Engineer: What is the target?

Analyst: SdhE, an FAD assembly factor from Gammaproteobacteria. The site spans helical surface and loops, mixing hydrophobic and charged side chains.

Engineer: The target sequence is MAQDSRIPGDLQKIYWRSRRGMLELDLLLVPFTLEAYAGLSPADQLRYRQLLECEDQDLFAWLMRREAAADRQPLIDRILAHNSARSEKAD

The starting antibody Fv is VH: QVQLVESGGGSVQPGRSLRLSCEASGFTSRILTEHWVRQPPGKGLEWVSSIYPTKNYTAYADSVKGRFTISRDNARNSLYLQMNSLRLEDTAFYYCAKLVAIIGGTVSLRMYWGQGTLVTVSS VL: QSVLTQPPSASGTPGQRVTISCSGSSSNVDILYVYWYQQLPGTAPKLLIYRDNERASGVPDRFSGSRSGTSASLAISGLRSEDEADYYCAAELRDVILSDVFGTGTKVTVL

Modelled complex:
Amino acid sequence: MAQDSRIPGDLQKIYWRSRRGMLELDLLLVPFTLEAYAGLSPADQLRYRQLLECEDQDLFAWLMRREAAADRQPLIDRILAHNSARSEKAD
Amino acid sequence: QVQLVESGGGSVQPGRSLRLSCEASGFTSRILTEHWVRQPPGKGLEWVSSIYPTKNYTAYADSVKGRFTISRDNARNSLYLQMNSLRLEDTAFYYCAKLVAIIGGTVSLRMYWGQGTLVTVSS
Amino acid sequence: QSVLTQPPSASGTPGQRVTISCSGSSSNVDILYVYWYQQLPGTAPKLLIYRDNERASGVPDRFSGSRSGTSASLAISGLRSEDEADYYCAAELRDVILSDVFGTGTKVTVL
């Protein structure tokens, strides 16, 4: 198998922090954590872990209301781009 | 119309194997996770296994770990449960279920279920 | 394995409020979120409540959920005869991603 079915311990910790008190945030952060995080540079991985320490209201403002995120903007843009690239199945 | 249809159930002796399938149609919503849940006749629900379909991350109940394997064929939109080394206590209706996000004015969750397929393990 | 304990049964007359408890053992589980399912006789389960207290799409507001620590509760206000069913809590576990556990189930009878 190309992938072990178990989630690595360090990714599991990032997953815990990506589960927020708002479903809207979970729908953006969880896929990024599980699908994109491992492919980030170590520097961007650190930036992501730091982003996850921010409060839900700040994350919501940046991700959902598209308010400017200053020096976090490139990472916010990557999270949004990852989620817009996901496809929906037809009914 | 969203539909989930399980198949592959039947009667087998202990120690044998079965492969369950779940065919899905009509989905337009974002699928988050997929599951197998079982229910012995006249008894309660028991979670068996889950999968995160885009990365094939999986989890299993302790009672089936090492014997059952959940998998997915994204091209066919099919979910599977390979059940090896079956035991008497594995006798149950097996449901497939899919957790989906409904995106409208707000975001909400919905779970779709199949009608179940019976697995009977007896000697 | 982890277990969520529910009372085996609960009952009420039409119009009454019925509550169903769901308790995790403090030695077993670190619960992230609780879900509630309704199973009408002879049918597959139906999701009522997700993430402790959010109603699923199409669920009437007379169903409500609440949670405190490892304990959760489903309330059915304005009880109706069509509410006669089995009810299960379930939990997402914090320690193991994608893992779930179901409660023991409660049969609700409308008198």

Analyst: Numbering runs sequentially along each chain. Binder residues carry VH or VL, and unlabelled residues are the target's. All structures and binding effects here are model predictions, not experimental findings.

Engineer: We begin with VH G26→Q + VH R30→H. VH G26 has no steady contact, while VH R30 lies against L27 and hydrogen-bonds to its backbone, near the like-charged R86. What happens?

Analyst: The variant underperforms in silico. VH Q26 stays uninvolved and VH H30 only grazes S87, so histidine may be too short to hold L27.

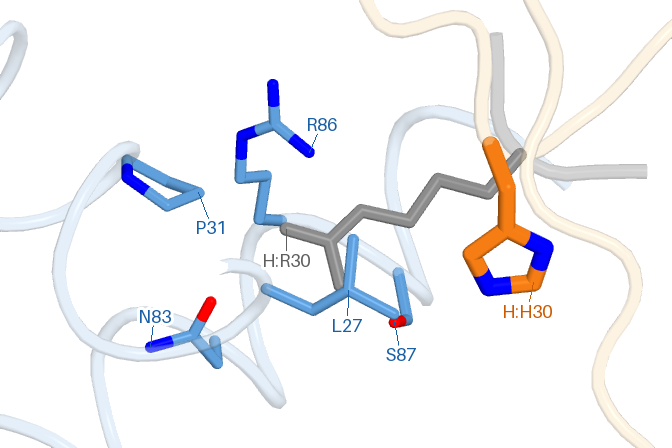
VH R30→H near L27, R86 and S87, with the old side chain gray, the new one orange and target residues blue. In every panel, a dashed line is a polar contact in that particular model; some don't hold up in repeat predictions, and the text doesn't count them.

Engineer: What about VH N56→P + VH T58→I + VL I97→E? VH N56 brushes S5, VH T58 rests against it and pairs with its backbone, and VL I97 nestles among I7, Q12 and Y15.

Analyst: A predicted loss. The backbone pairing survives, and VL E97 keeps its neighbors and adds a backbone hydrogen bond to R6. Placing a charge beside I7 and Y15 may be costly, though packing also slips elsewhere.

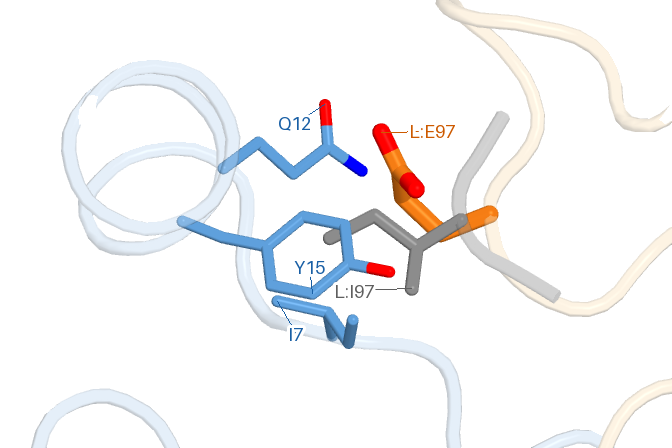
VL I97→E beside I7, Q12 and Y15.

Engineer: And VH T33→L + VL D95→S? VH T33 has no steady contact, and VL D95 makes a backbone hydrogen bond to Q12.

Analyst: This outperforms the start in silico and becomes the working design. Neither new residue steadily touches the target, although VH N56 gains a backbone hydrogen bond to S5. The contacts don't explain the gain.

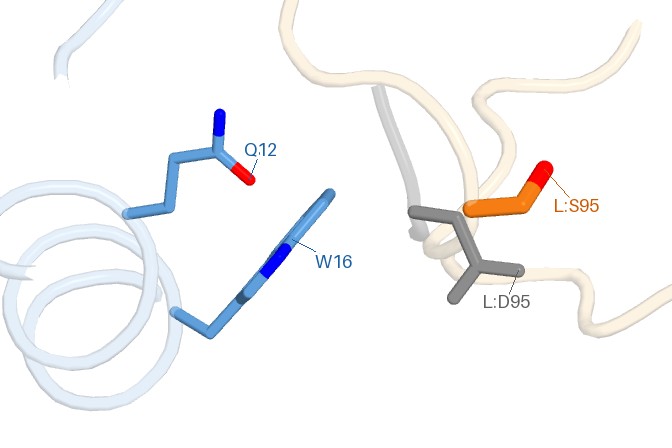
VL D95→S near Q12 and W16.

Engineer: On that background, consider VH T54→S + VH N56→G + VL L98→F. VH T54 hydrogen-bonds to E35, VH N56 to Q3 and S5, and VL L98 touches I7.

Analyst: It is predicted to bind more tightly, so all three replacements join the working design. VH S54 keeps the E35 bond, VH G56 merely skims S5, and VL F98 reaches I7, Y15 and L34. VH R30 also gains a hydrogen bond to N83. The larger ring plausibly fills a hydrophobic patch, but its contribution isn't isolated.

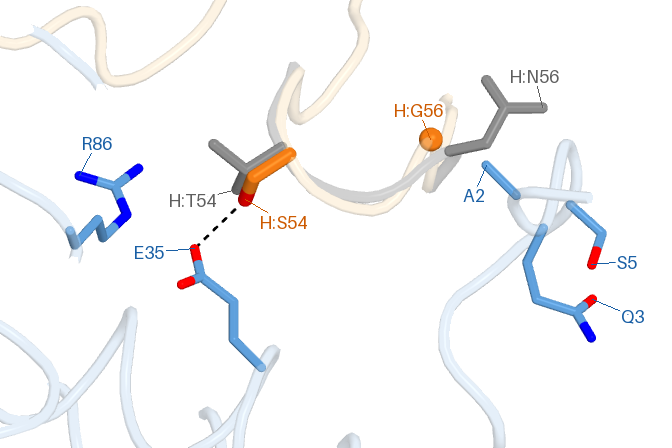
VH T54→S + VH N56→G near Q3, S5 and E35.

Engineer: How about VH R30→I + VH S108→G + VL E92→G? VH R30 bonds to L27 and N83, VH S108 grazes L23, and VL E92 forms a salt bridge with R19.

Analyst: A large predicted loss. VH I30 leans toward S87 and A90, VH G108 still grazes L23, and VL G92 touches nothing steadily. Giving up polar anchors on both chains is the likely cost.

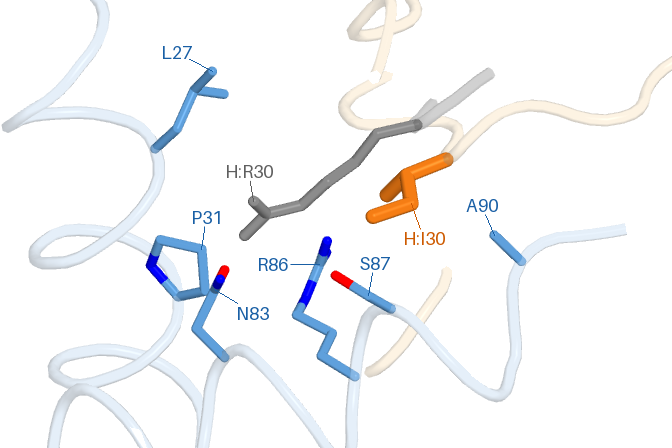
VH R30→I amid L27, N83, S87 and A90.

Engineer: Take VH G56→S + VH Y57→F. VH G56 skims S5, and VH Y57 lies across R6, I7, P8 and L34.

Analyst: That is a much poorer predicted binder. VH S56 makes a backbone hydrogen bond to S5, while VH F57 contacts I7, L11 and L34, leaving R6 and P8. The tyrosine hydroxyl or glycine's flexibility may help seat this loop.

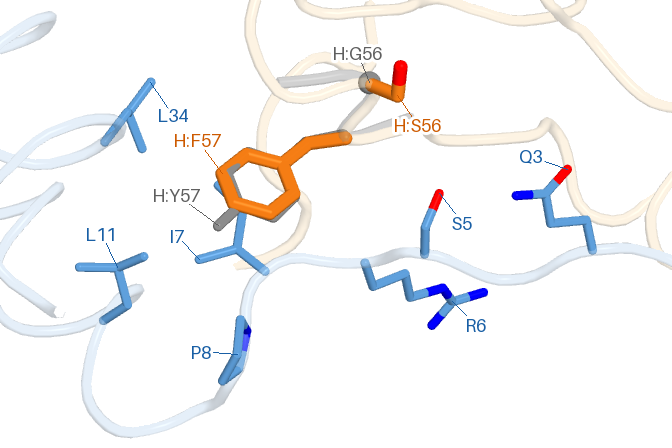
VH G56→S + VH Y57→F near S5, R6, I7, P8, L11 and L34.

Engineer: What of VH R30→W + VH Y57→D, replacing the arginine that bonds to L27 and N83 and the ring covering R6, I7, P8 and L34?

Analyst: It is computed to be strongly unfavorable. The model cannot place the binder reliably, so new contacts are unknown. Aspartate probably suits that largely nonpolar surface poorly, and tryptophan is unlikely to reproduce arginine's bonds.

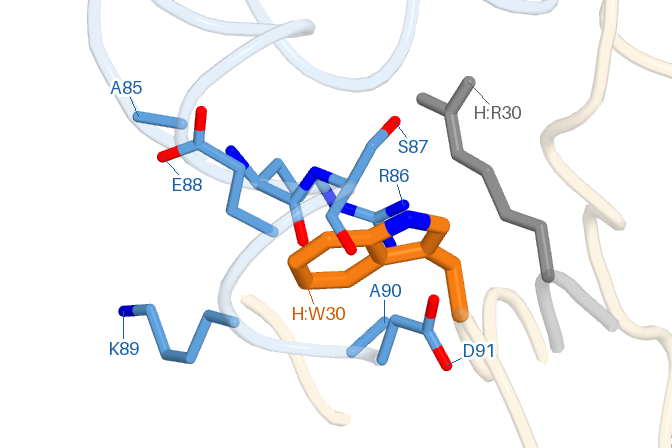
VH R30→W, laid onto the working design's pose, near R86, S87 and A90.

Engineer: Now VL R51→Q + VL E92→Y. VL R51 sits against G21 and L23 and forms a salt bridge with D26, near the like-charged R19. VL E92 pairs with R19.

Analyst: Binding is predicted to be far weaker. The pose shifts, with VL Q51 just brushing L23 and VL Y92 just brushing R19. Neutral side chains cannot form those salt bridges, which probably help orient VL.

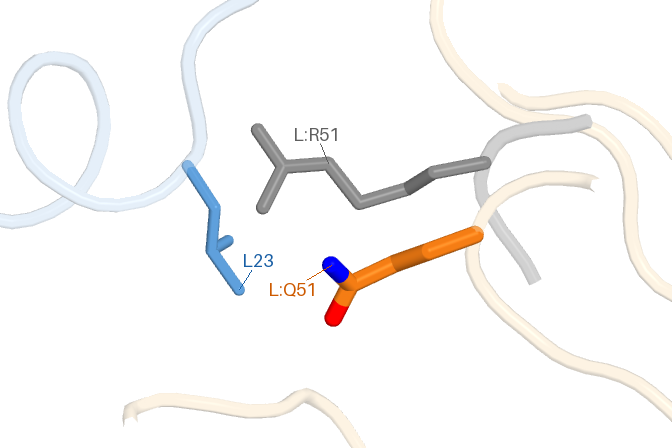
VL R51→Q near L23, with the old binder laid onto the new pose.

Engineer: And VL R51→S + VL R94→N? VL R51 is D26's partner, and VL R94 only grazes W16.

Analyst: This underperforms the working design in silico. VL S51 hydrogen-bonds to R19 and VL N94 settles against W16, but these apparently fail to repay the lost salt bridge and packing.

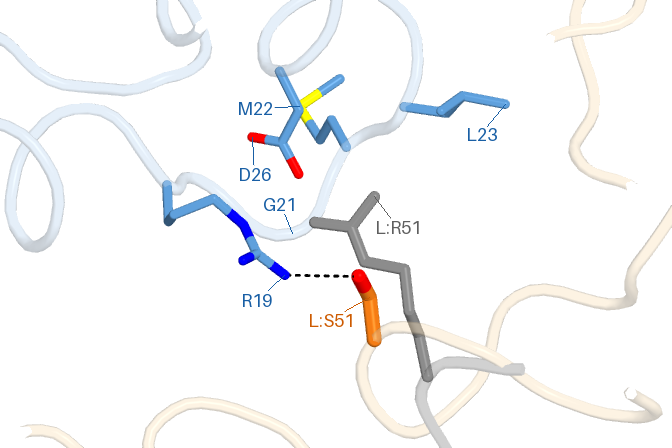
VL R51→S near R19, G21, L23 and D26.

Engineer: What does VH Y52→L + VL L32→T + VL L93→V do? VH Y52 contacts L34 and E35 and hydrogen-bonds to the latter. VL L32 rests on W16, which VL L93 brushes.

Analyst: It brings a large predicted loss. The VL replacements keep similar contacts, while VH L52 retains only L34. Leucine has no hydroxyl to offer E35, making it the likeliest cause, though unproven.

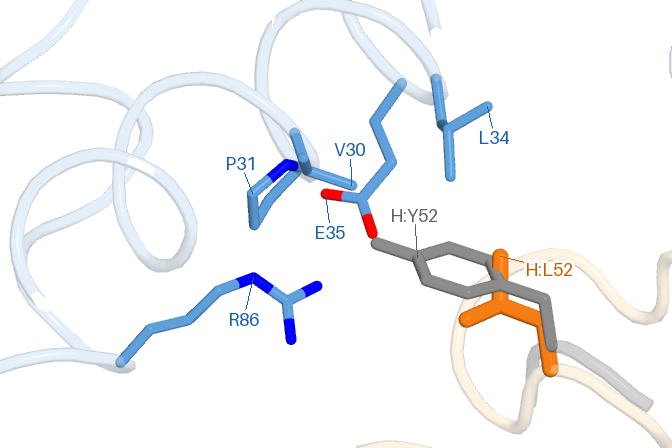
VH Y52→L beside L34 and E35.

Engineer: Consider VH Y57→N + VL R94→V, changing the ring over R6, I7, P8 and L34 and a glancing contact with W16.

Analyst: The variant is a far poorer predicted binder, with no dependable pose. Small, polar asparagine presumably cannot cover the surface that tyrosine does.

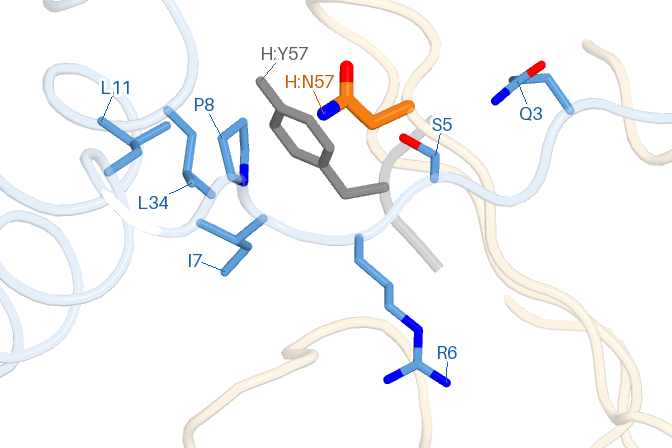
VH Y57→N near R6, I7, P8 and L34.

Engineer: How does VH T58→D + VL R51→M + VL F98→Y fare? VH T58 pairs with the S5 backbone, VL R51 engages G21, L23 and D26, and VL F98 contacts I7, Y15 and L34.

Analyst: It underperforms badly in silico. VH D58 trades its backbone pairing for a salt bridge with R6, VL M51 only skims its neighbors, and VL Y98 loses I7. Methionine offers length without charge, which again suggests that D26 needs a positive partner, though all three changes could contribute.

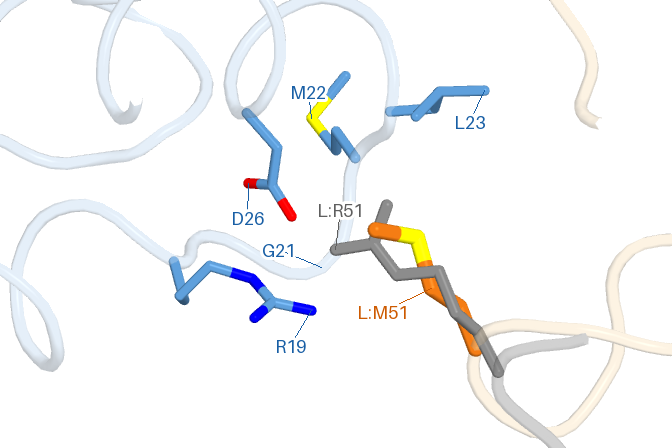
VL R51→M near R19, G21, L23 and D26.

Engineer: What about VH S108→R + VL Y33→N + VL I97→V? VH S108 grazes L23, VL Y33 brushes R19 and G21, and VL I97 sits among I7, Q12, Y15 and W16.

Analyst: Predicted binding is essentially unchanged, so the working design stays. VH R108 and VL N33 remain marginal, while VL V97 keeps the same neighbors and adds a backbone hydrogen bond to Q12. Valine likely preserves the necessary hydrophobic character.

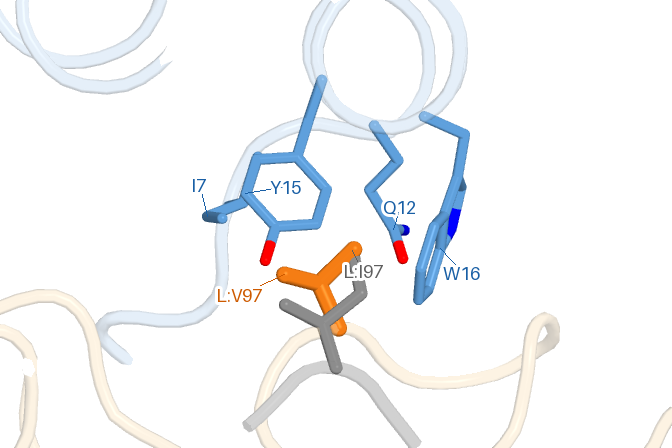
VL I97→V among I7, Q12, Y15 and W16.

Engineer: And VH L32→D + VH Y57→N? VH L32 leans on L27, and VH Y57 covers R6, I7, P8 and L34.

Analyst: The pair is computed to be highly unfavorable, and the binder's placement is uncertain. Both replacements put polar groups against hydrophobic surface. Since VH N57 also appears in another large predicted loss, the aspartate's share is unclear.

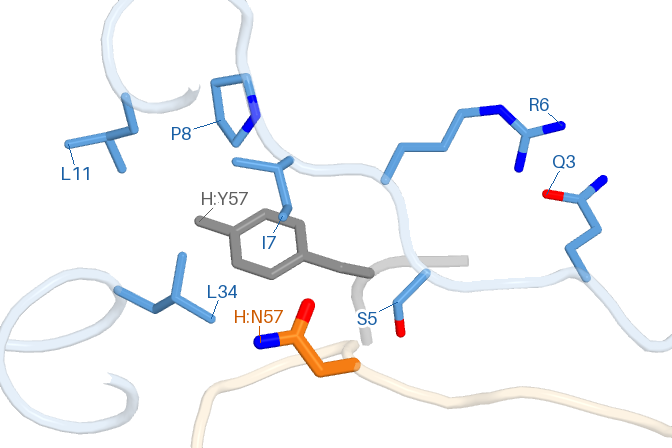
VH Y57→N beside R6, I7, P8 and L34.

Engineer: Take VH R30→F + VL F98→L. VH R30 bonds to L27 and N83, and VL F98 spans I7, Y15 and L34.

Analyst: It is predicted to bind more weakly. VH F30 lies against R86 without those hydrogen bonds, and VL L98 reaches only I7. Either loss could be responsible.

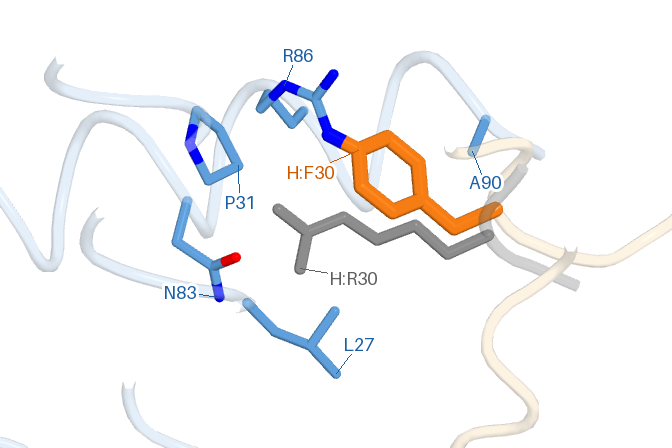
VH R30→F near L27, N83 and R86.

Engineer: Which design comes out best?

Analyst: The one carrying VH T33→L + VH T54→S + VH N56→G + VL D95→S + VL L98→F. It is a far better predicted binder than the start, with a confidently modelled interface.

Its sequence is VH: QVQLVESGGGSVQPGRSLRLSCEASGFTSRILLEHWVRQPPGKGLEWVSSIYPSKGYTAYADSVKGRFTISRDNARNSLYLQMNSLRLEDTAFYYCAKLVAIIGGTVSLRMYWGQGTLVTVSS VL: QSVLTQPPSASGTPGQRVTISCSGSSSNVDILYVYWYQQLPGTAPKLLIYRDNERASGVPDRFSGSRSGTSASLAISGLRSEDEADYYCAAELRSVIFSDVFGTGTKVTVL

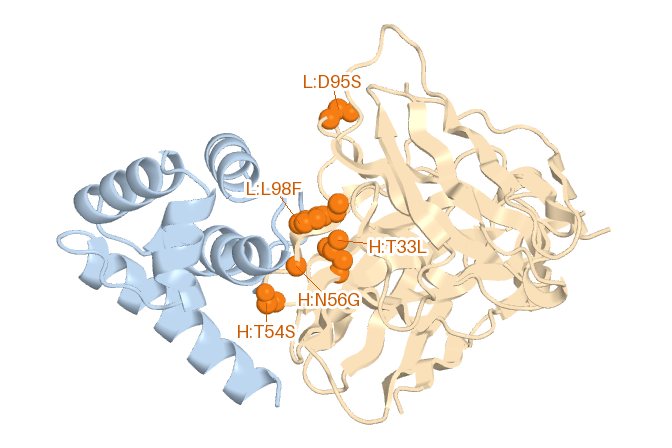
The final complex, with the target pale blue, the binder pale orange and side chains differing from the start as orange spheres.

Engineer: So what does this target want?

Analyst: The predictions favor hydrophobic cover held by well-placed polar anchors, although replacements come in groups, so each position's role is inferred. The surface around I7, Y15 and L34 suits tyrosine at VH 57, phenylalanine at VL 98 and an aliphatic residue at VL 97. VH L32, VH A101, VH V107 and VH L109 cover the stretch around L23 and L27.

For anchors, the predictions favor VL R51 opposite D26, VL E92 opposite R19, hydroxyls at VH 52 and VH 54 for E35, and VH R30 reaching N83 and the L27 backbone. They argue against neutralizing those salt bridges, putting small polar residues at VH 57, or removing VH R30 or VL R51 merely because a like charge lies nearby.